The target is an MPN domain-containing protein.

Target sequence: MVQMKQEFIEEMVAHAKADLPNECCGILAGPDGKVMKVYRMSNVEASPFRFVMDPGELVQIDTEAGENGWELLAIYHSHTRSEAYPSDTDVRIAGGTAGLWPDVRYVLVSLMDMDDPSVRIFDITNDVVTEEPLEVV

Starting antibody Fv, numbered sequentially along each chain: VH: EVQLVESGAEVKKPGSSVKVSCKASGGSFSLHTTSWVRQAPGQGLEWMGRIFPGLGRTRYAQKFQGRVTITADESTSTAYMELSSLRSEDTAVYYCARSLNPSDYQYMAYWGQGTTVTVSS VL: QSALTQPASVSGSLGQSVTISCTGTSSDVGRLNYLSWYQQHPGKAPNLMIYDDKRASGVSNRFSGSKSGNTASLTISGLQAEDEADYYCSSLTGNSVQVFGGGTKLTVL

Nothing here is measured: the structures and the effects on binding all come from computational prediction.

Problem: If heavy Q106G is adopted, is it worth keeping for binding purposes?

Solution: Yes, predicted binding improves. The glutamine, in CDR-H3, only grazes target G96, and glycine makes no lasting contact. The interesting change is next door, where heavy Y105 gives up its hydrogen bond to the backbone of target G96 and gains packing against target L100. Removing a side chain may let the loop settle its aromatic ring onto the leucine. This variant becomes the parent sequence, the best so far, on which further replacements are made.

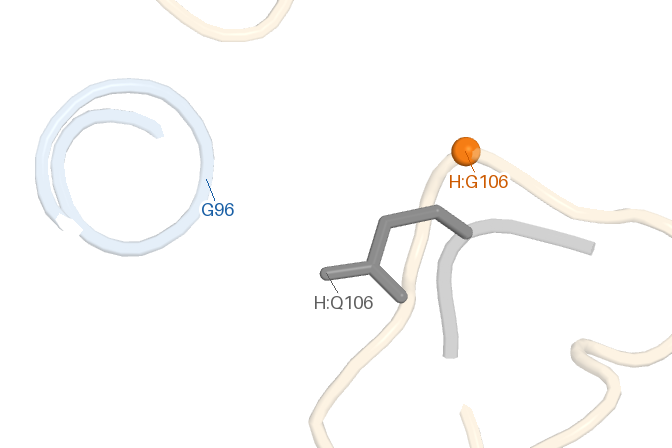
Heavy Q106G beside target G96, with the old side chain in gray, the new residue in orange and the target in blue. Each close-up shows one of several predicted models, with close polar atoms joined by dashes; the description keeps to bonds found in a majority of the models.

Problem: Heavy Y105F: good idea or bad idea for binding?

Solution: Good idea; predicted affinity rises. Both rings lie against target G96 and L100, so the difference is the hydroxyl. With the tyrosine's hydrogen bond to the target already gone, phenylalanine plausibly keeps the packing without the cost of burying an unpaired polar group. The replacement joins the parent sequence.

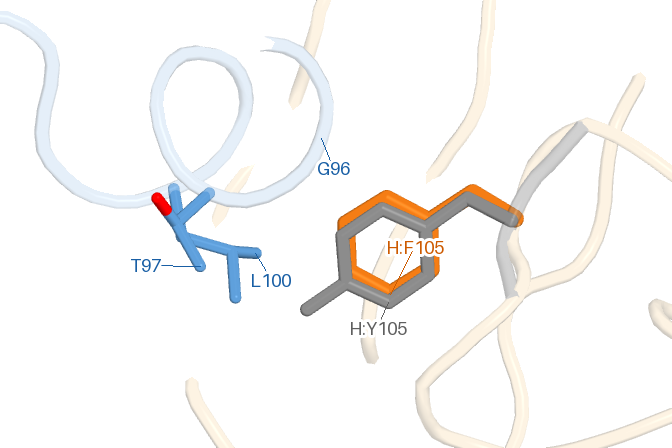
Heavy Y105F with target G96, T97 and L100.

Problem: Is the heavy G54L variant predicted to bind less well than the parent sequence?

Solution: Yes, far weaker binding is predicted. This CDR-H2 glycine just brushes target V59, and with leucine the antibody cannot be placed reliably on the target. There may be no room for a side chain, or the loop may need a backbone shape that glycine adopts easily. Glycine stays.

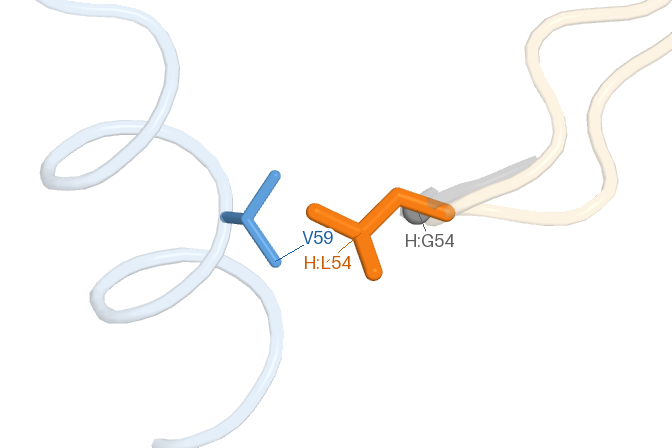
Heavy G54L near target V59.

Problem: Will heavy R57M let the binder engage the target more strongly?

Solution: No, much less strongly, according to the prediction. In the parent sequence, this CDR-H2 arginine rests against target L100 and W101 and donates a hydrogen bond to the L100 backbone. The methionine variant yields no trustworthy complex. Methionine is long and flexible but its side chain cannot donate that bond, which suggests that nonpolar bulk alone is insufficient. We keep arginine.

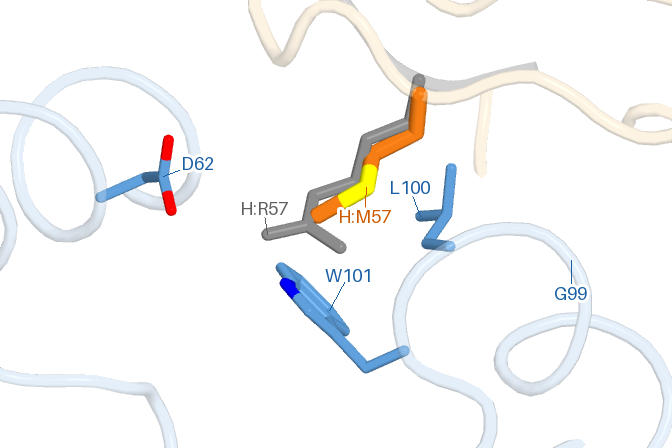
Heavy R57M with target D62, G99, L100 and W101.

Problem: Suppose we adopt heavy F52S. Is it worth keeping?

Solution: No, computed binding declines sharply. The CDR-H2 phenylalanine covers target L100, whereas with serine the binding arrangement becomes uncertain. A small polar side chain probably leaves a gap in the hydrophobic cluster around that leucine. The parent sequence is unchanged.

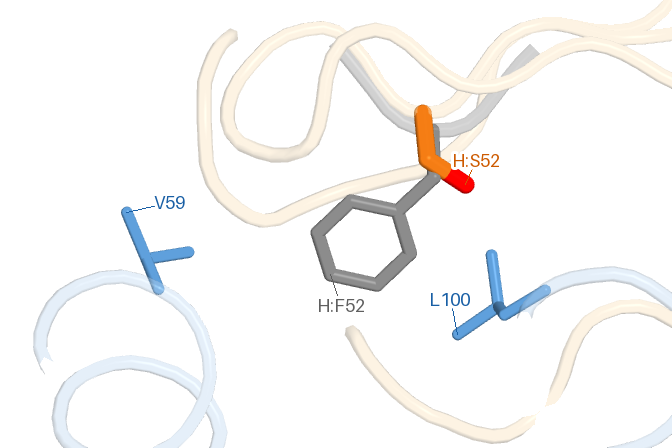
Heavy F52S with target V59 and L100.

Problem: What about heavy D104E, good idea or bad?

Solution: Neither, really; predicted binding holds steady. The CDR-H3 aspartate hardly reaches target R92, while glutamate, one carbon longer, forms a salt bridge with it. The attraction may be offset by the cost of shedding water and fixing a flexible side chain in place. Aspartate is retained.

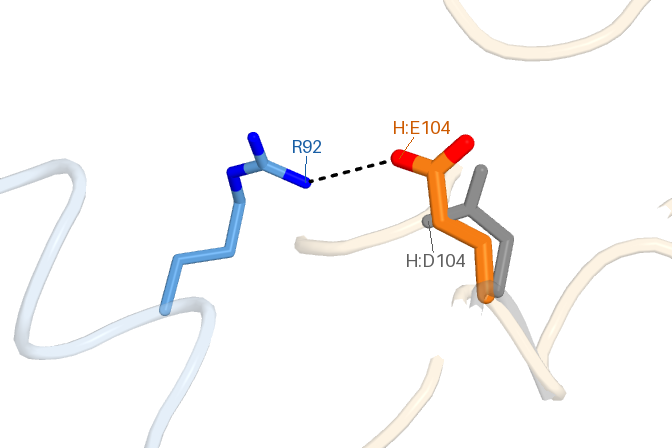
Heavy D104E beside target R92.

Problem: Would the light S96R variant be expected to bind less well than the parent sequence?

Solution: Yes, much weaker binding is expected. This CDR-L3 serine makes a backbone-to-backbone hydrogen bond with target G95 and also hydrogen-bonds to the backbone of target G96. With arginine, no dependable docking emerges. Glycines let a partner come very close, and arginine is probably too large for so tight an approach. Serine stays.

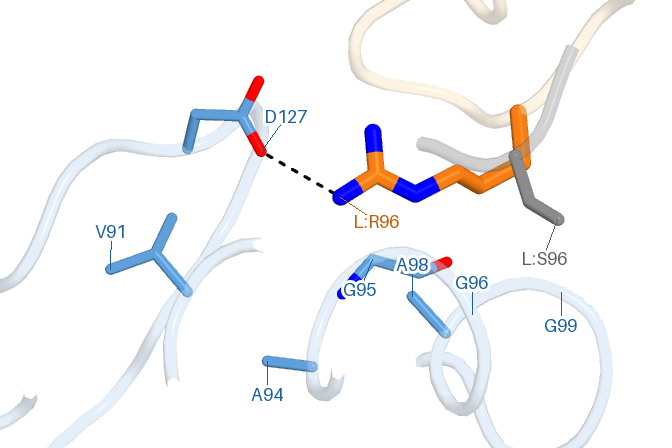
Light S96R among target V91, A94, G95, G96, A98, G99 and D127.

Problem: Does heavy R59T give the binder a stronger hold on the target?

Solution: No, the modelled hold is weaker. The CDR-H2 arginine only skims target G99, while threonine hydrogen-bonds to that residue's backbone. This looks like a gain, so the contacts do not explain the decline. The variant is set aside.

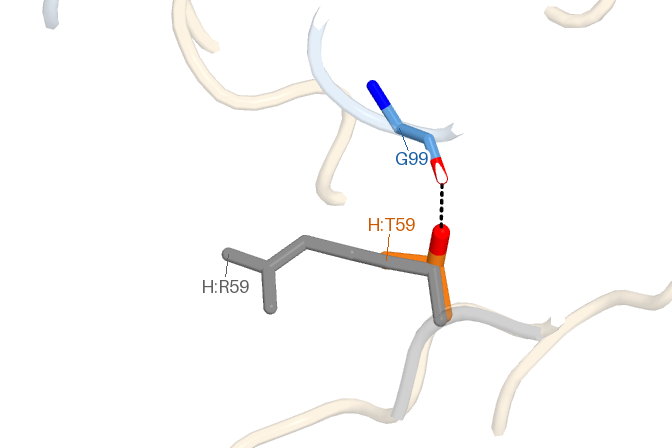
Heavy R59T beside target G99.

Problem: If heavy R57V is adopted, does it earn its place?

Solution: No, predicted binding falls steeply, and the complex is no longer well defined. Short, branched valine cannot supply arginine's hydrogen bond to the backbone of target L100, and probably lacks the reach to lie along target L100 and W101. Taken with methionine, it points to a need for a polar or charged tip. Arginine remains.

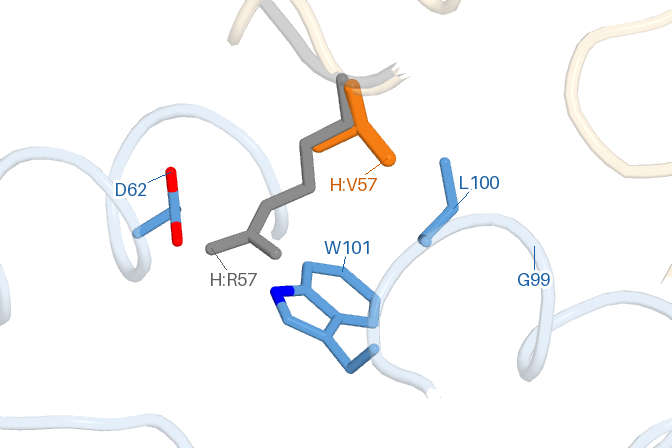
Heavy R57V, laid onto the pose of the parent sequence, with target D62, G99, L100 and W101.

Problem: Heavy L55N: a good or a bad move for binding?

Solution: A bad move; computed affinity drops a long way. This CDR-H2 leucine nestles among target V59, D62, L100 and W101, and the asparagine variant finds no convincing position on the target. Since the two side chains are similar in size, the likely cause is a polar amide in a largely hydrophobic patch. We keep leucine.

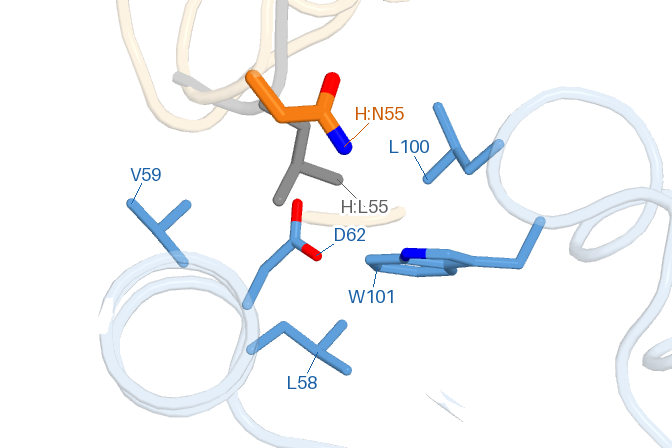
Heavy L55N with target L58, V59, D62, L100 and W101.

Problem: Is weaker binding predicted for light N95Q than for the parent sequence?

Solution: Yes, weaker binding is predicted. The CDR-L3 asparagine lightly touches target G95, A98 and N126, while the longer glutamine settles against N126. That firmer contact offers no clear reason for the loss. Asparagine is retained.

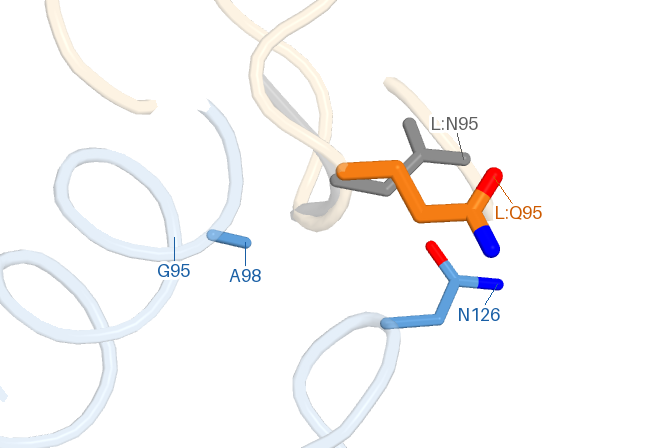
Light N95Q with target G95, A98 and N126.

Problem: Will heavy S103L let the binder engage the target more strongly?

Solution: Yes, more strongly in the prediction. Serine at this CDR-H3 position makes only glancing contact with target V52, whereas leucine packs against target M53. The larger nonpolar side chain presumably buries hydrophobic surface that serine leaves unused. This variant is now the parent sequence.

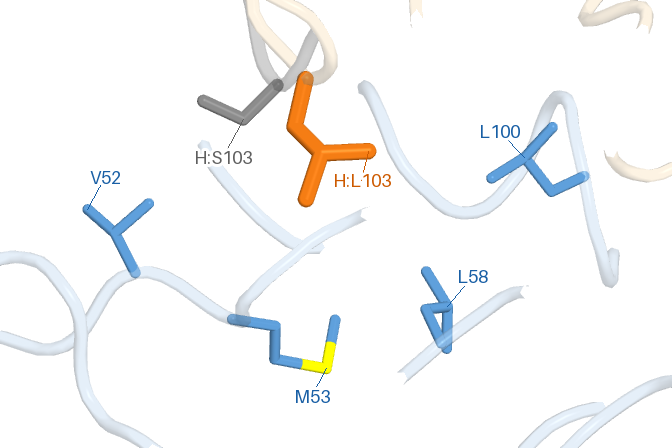
Heavy S103L with target V52, M53, L58 and L100.

Problem: Is light S96T a replacement worth keeping?

Solution: No, modelled binding declines greatly. Serine sits against target G96 and hydrogen-bonds to the backbones of target G95 and G96. Threonine loses these contacts and meets target A98 and G99 instead.

The effects spread. Light N33 leaves target R92, while light Y34 gains a hydrogen bond to that residue's backbone, heavy R57 a salt bridge with target D62, and heavy F105 contact with target G99. One extra methyl group appears to shift the interface, and the new contacts do not seem to repay what is lost. Serine stays.

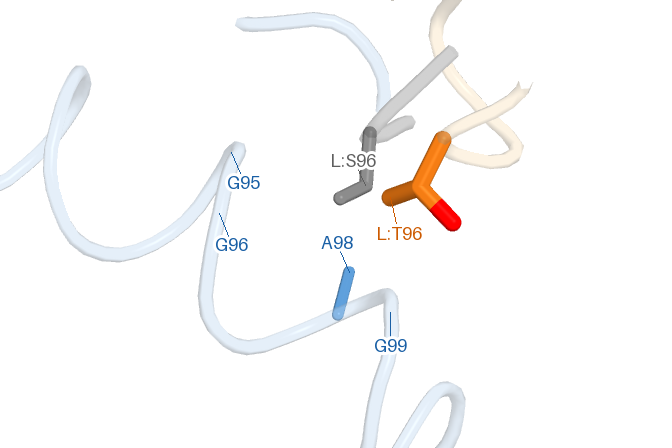
Light S96T with target G95, G96, A98 and G99.

Problem: And heavy R57K, good idea or bad idea?

Solution: Neither; predicted binding is about the same. Lysine still lies against target L100, but lacks the backbone hydrogen bond and the contact with target W101. That hydrogen bond therefore seems dispensable. What arginine and lysine share, and methionine and valine lack, is a positive charge on a long side chain, perhaps favored by nearby target D62. The parent sequence keeps arginine.

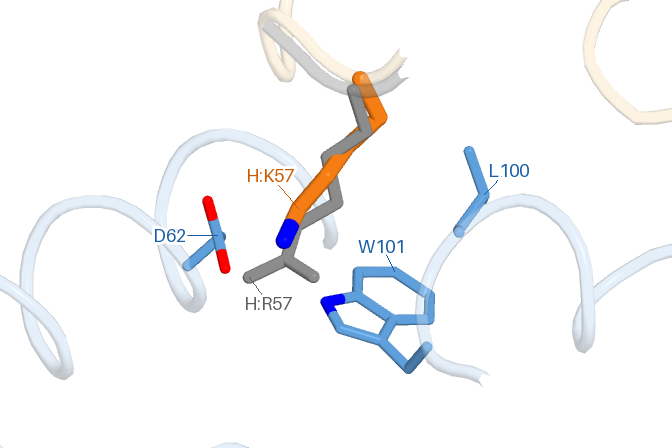
Heavy R57K with target D62, L100 and W101.

Problem: Should light S96G be expected to bind less well than the parent sequence?

Solution: Yes, weaker binding is predicted, though the loss is milder than with arginine or threonine. Glycine preserves the backbone-to-backbone bond with target G95 but loses both the hydrogen bond and the packing with target G96. Elsewhere, heavy L55 comes off target L100, heavy R59 hydrogen-bonds to the backbone of target A98, and light N95 gains packing and a hydrogen bond with target N126. Serine, which we keep, seems small enough to fit while still offering a hydroxyl.

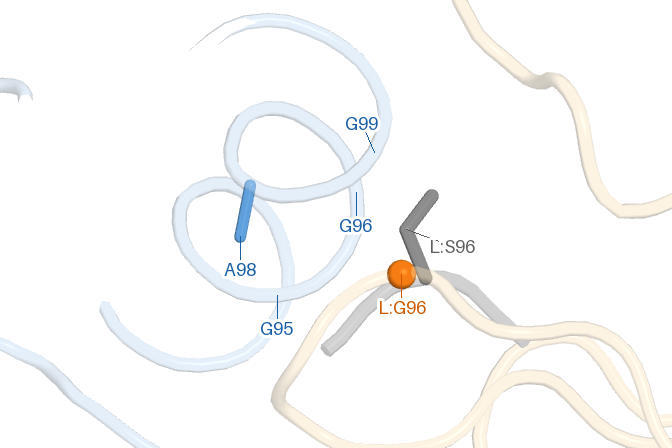
Light S96G with target G95, G96, A98 and G99.

Problem: Will heavy M108L make the binder grip the target more strongly?

Solution: No, about as strongly, by the prediction. Neither residue keeps up any contact with the target from this CDR-H3 position, and exchanging similar hydrophobic side chains probably disturbs little. Methionine stays.

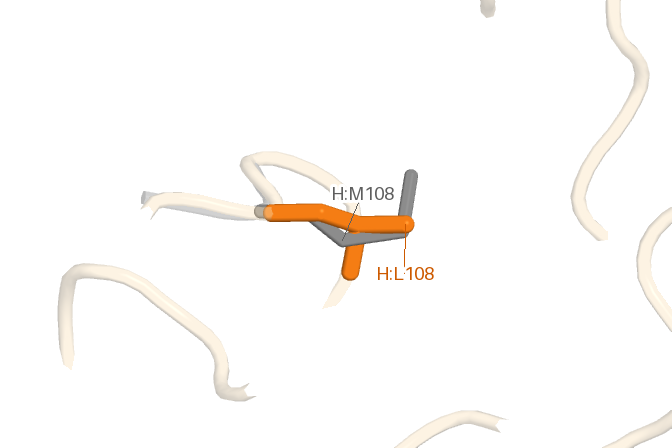
Heavy M108L, with no target residue close enough to be drawn.

The best design overall carries heavy S103L/Y105F/Q106G. It is predicted to bind far better than the starting antibody, and its interface is modelled with confidence.

Final sequence: VH: EVQLVESGAEVKKPGSSVKVSCKASGGSFSLHTTSWVRQAPGQGLEWMGRIFPGLGRTRYAQKFQGRVTITADESTSTAYMELSSLRSEDTAVYYCARSLNPLDFGYMAYWGQGTTVTVSS VL: QSALTQPASVSGSLGQSVTISCTGTSSDVGRLNYLSWYQQHPGKAPNLMIYDDKRASGVSNRFSGSKSGNTASLTISGLQAEDEADYYCSSLTGNSVQVFGGGTKLTVL

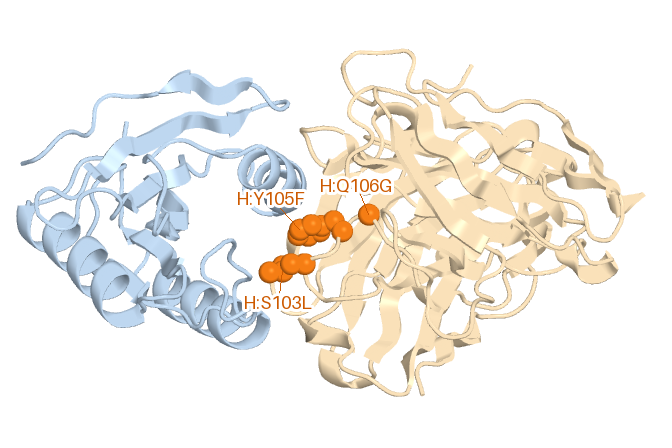
The final complex, with the target in pale blue, the binder in pale orange and heavy S103L/Y105F/Q106G as orange spheres.

What, then, does this target want from a binder? The predictions favor a hydrophobic enclosure for target L100, built from aromatic heavy F52 and F105 and aliphatic heavy L55, which also reaches target V59 and W101. Beside it, heavy position 57 does best with a long, positively charged side chain. In CDR-H3, they favor leucine at heavy 103 to reach target M53, and glycine at heavy 106. On the light chain, they favor serine at 96, held close against the backbone of target G95 and G96.

Other modelled contacts persist but go untested: heavy L31 and P102 around target P55, light N33 and Y34 against target R92, and a salt bridge from light R31 to target D127.

The predictions disfavor polar replacements at heavy 52 and 55, nonpolar ones at heavy 57, bulk at heavy 54, and either enlarging or removing the side chain at light 96. They also give little reason to value a new contact for its own sake, since heavy D104E, heavy R59T and light N95Q each make one without improving computed binding.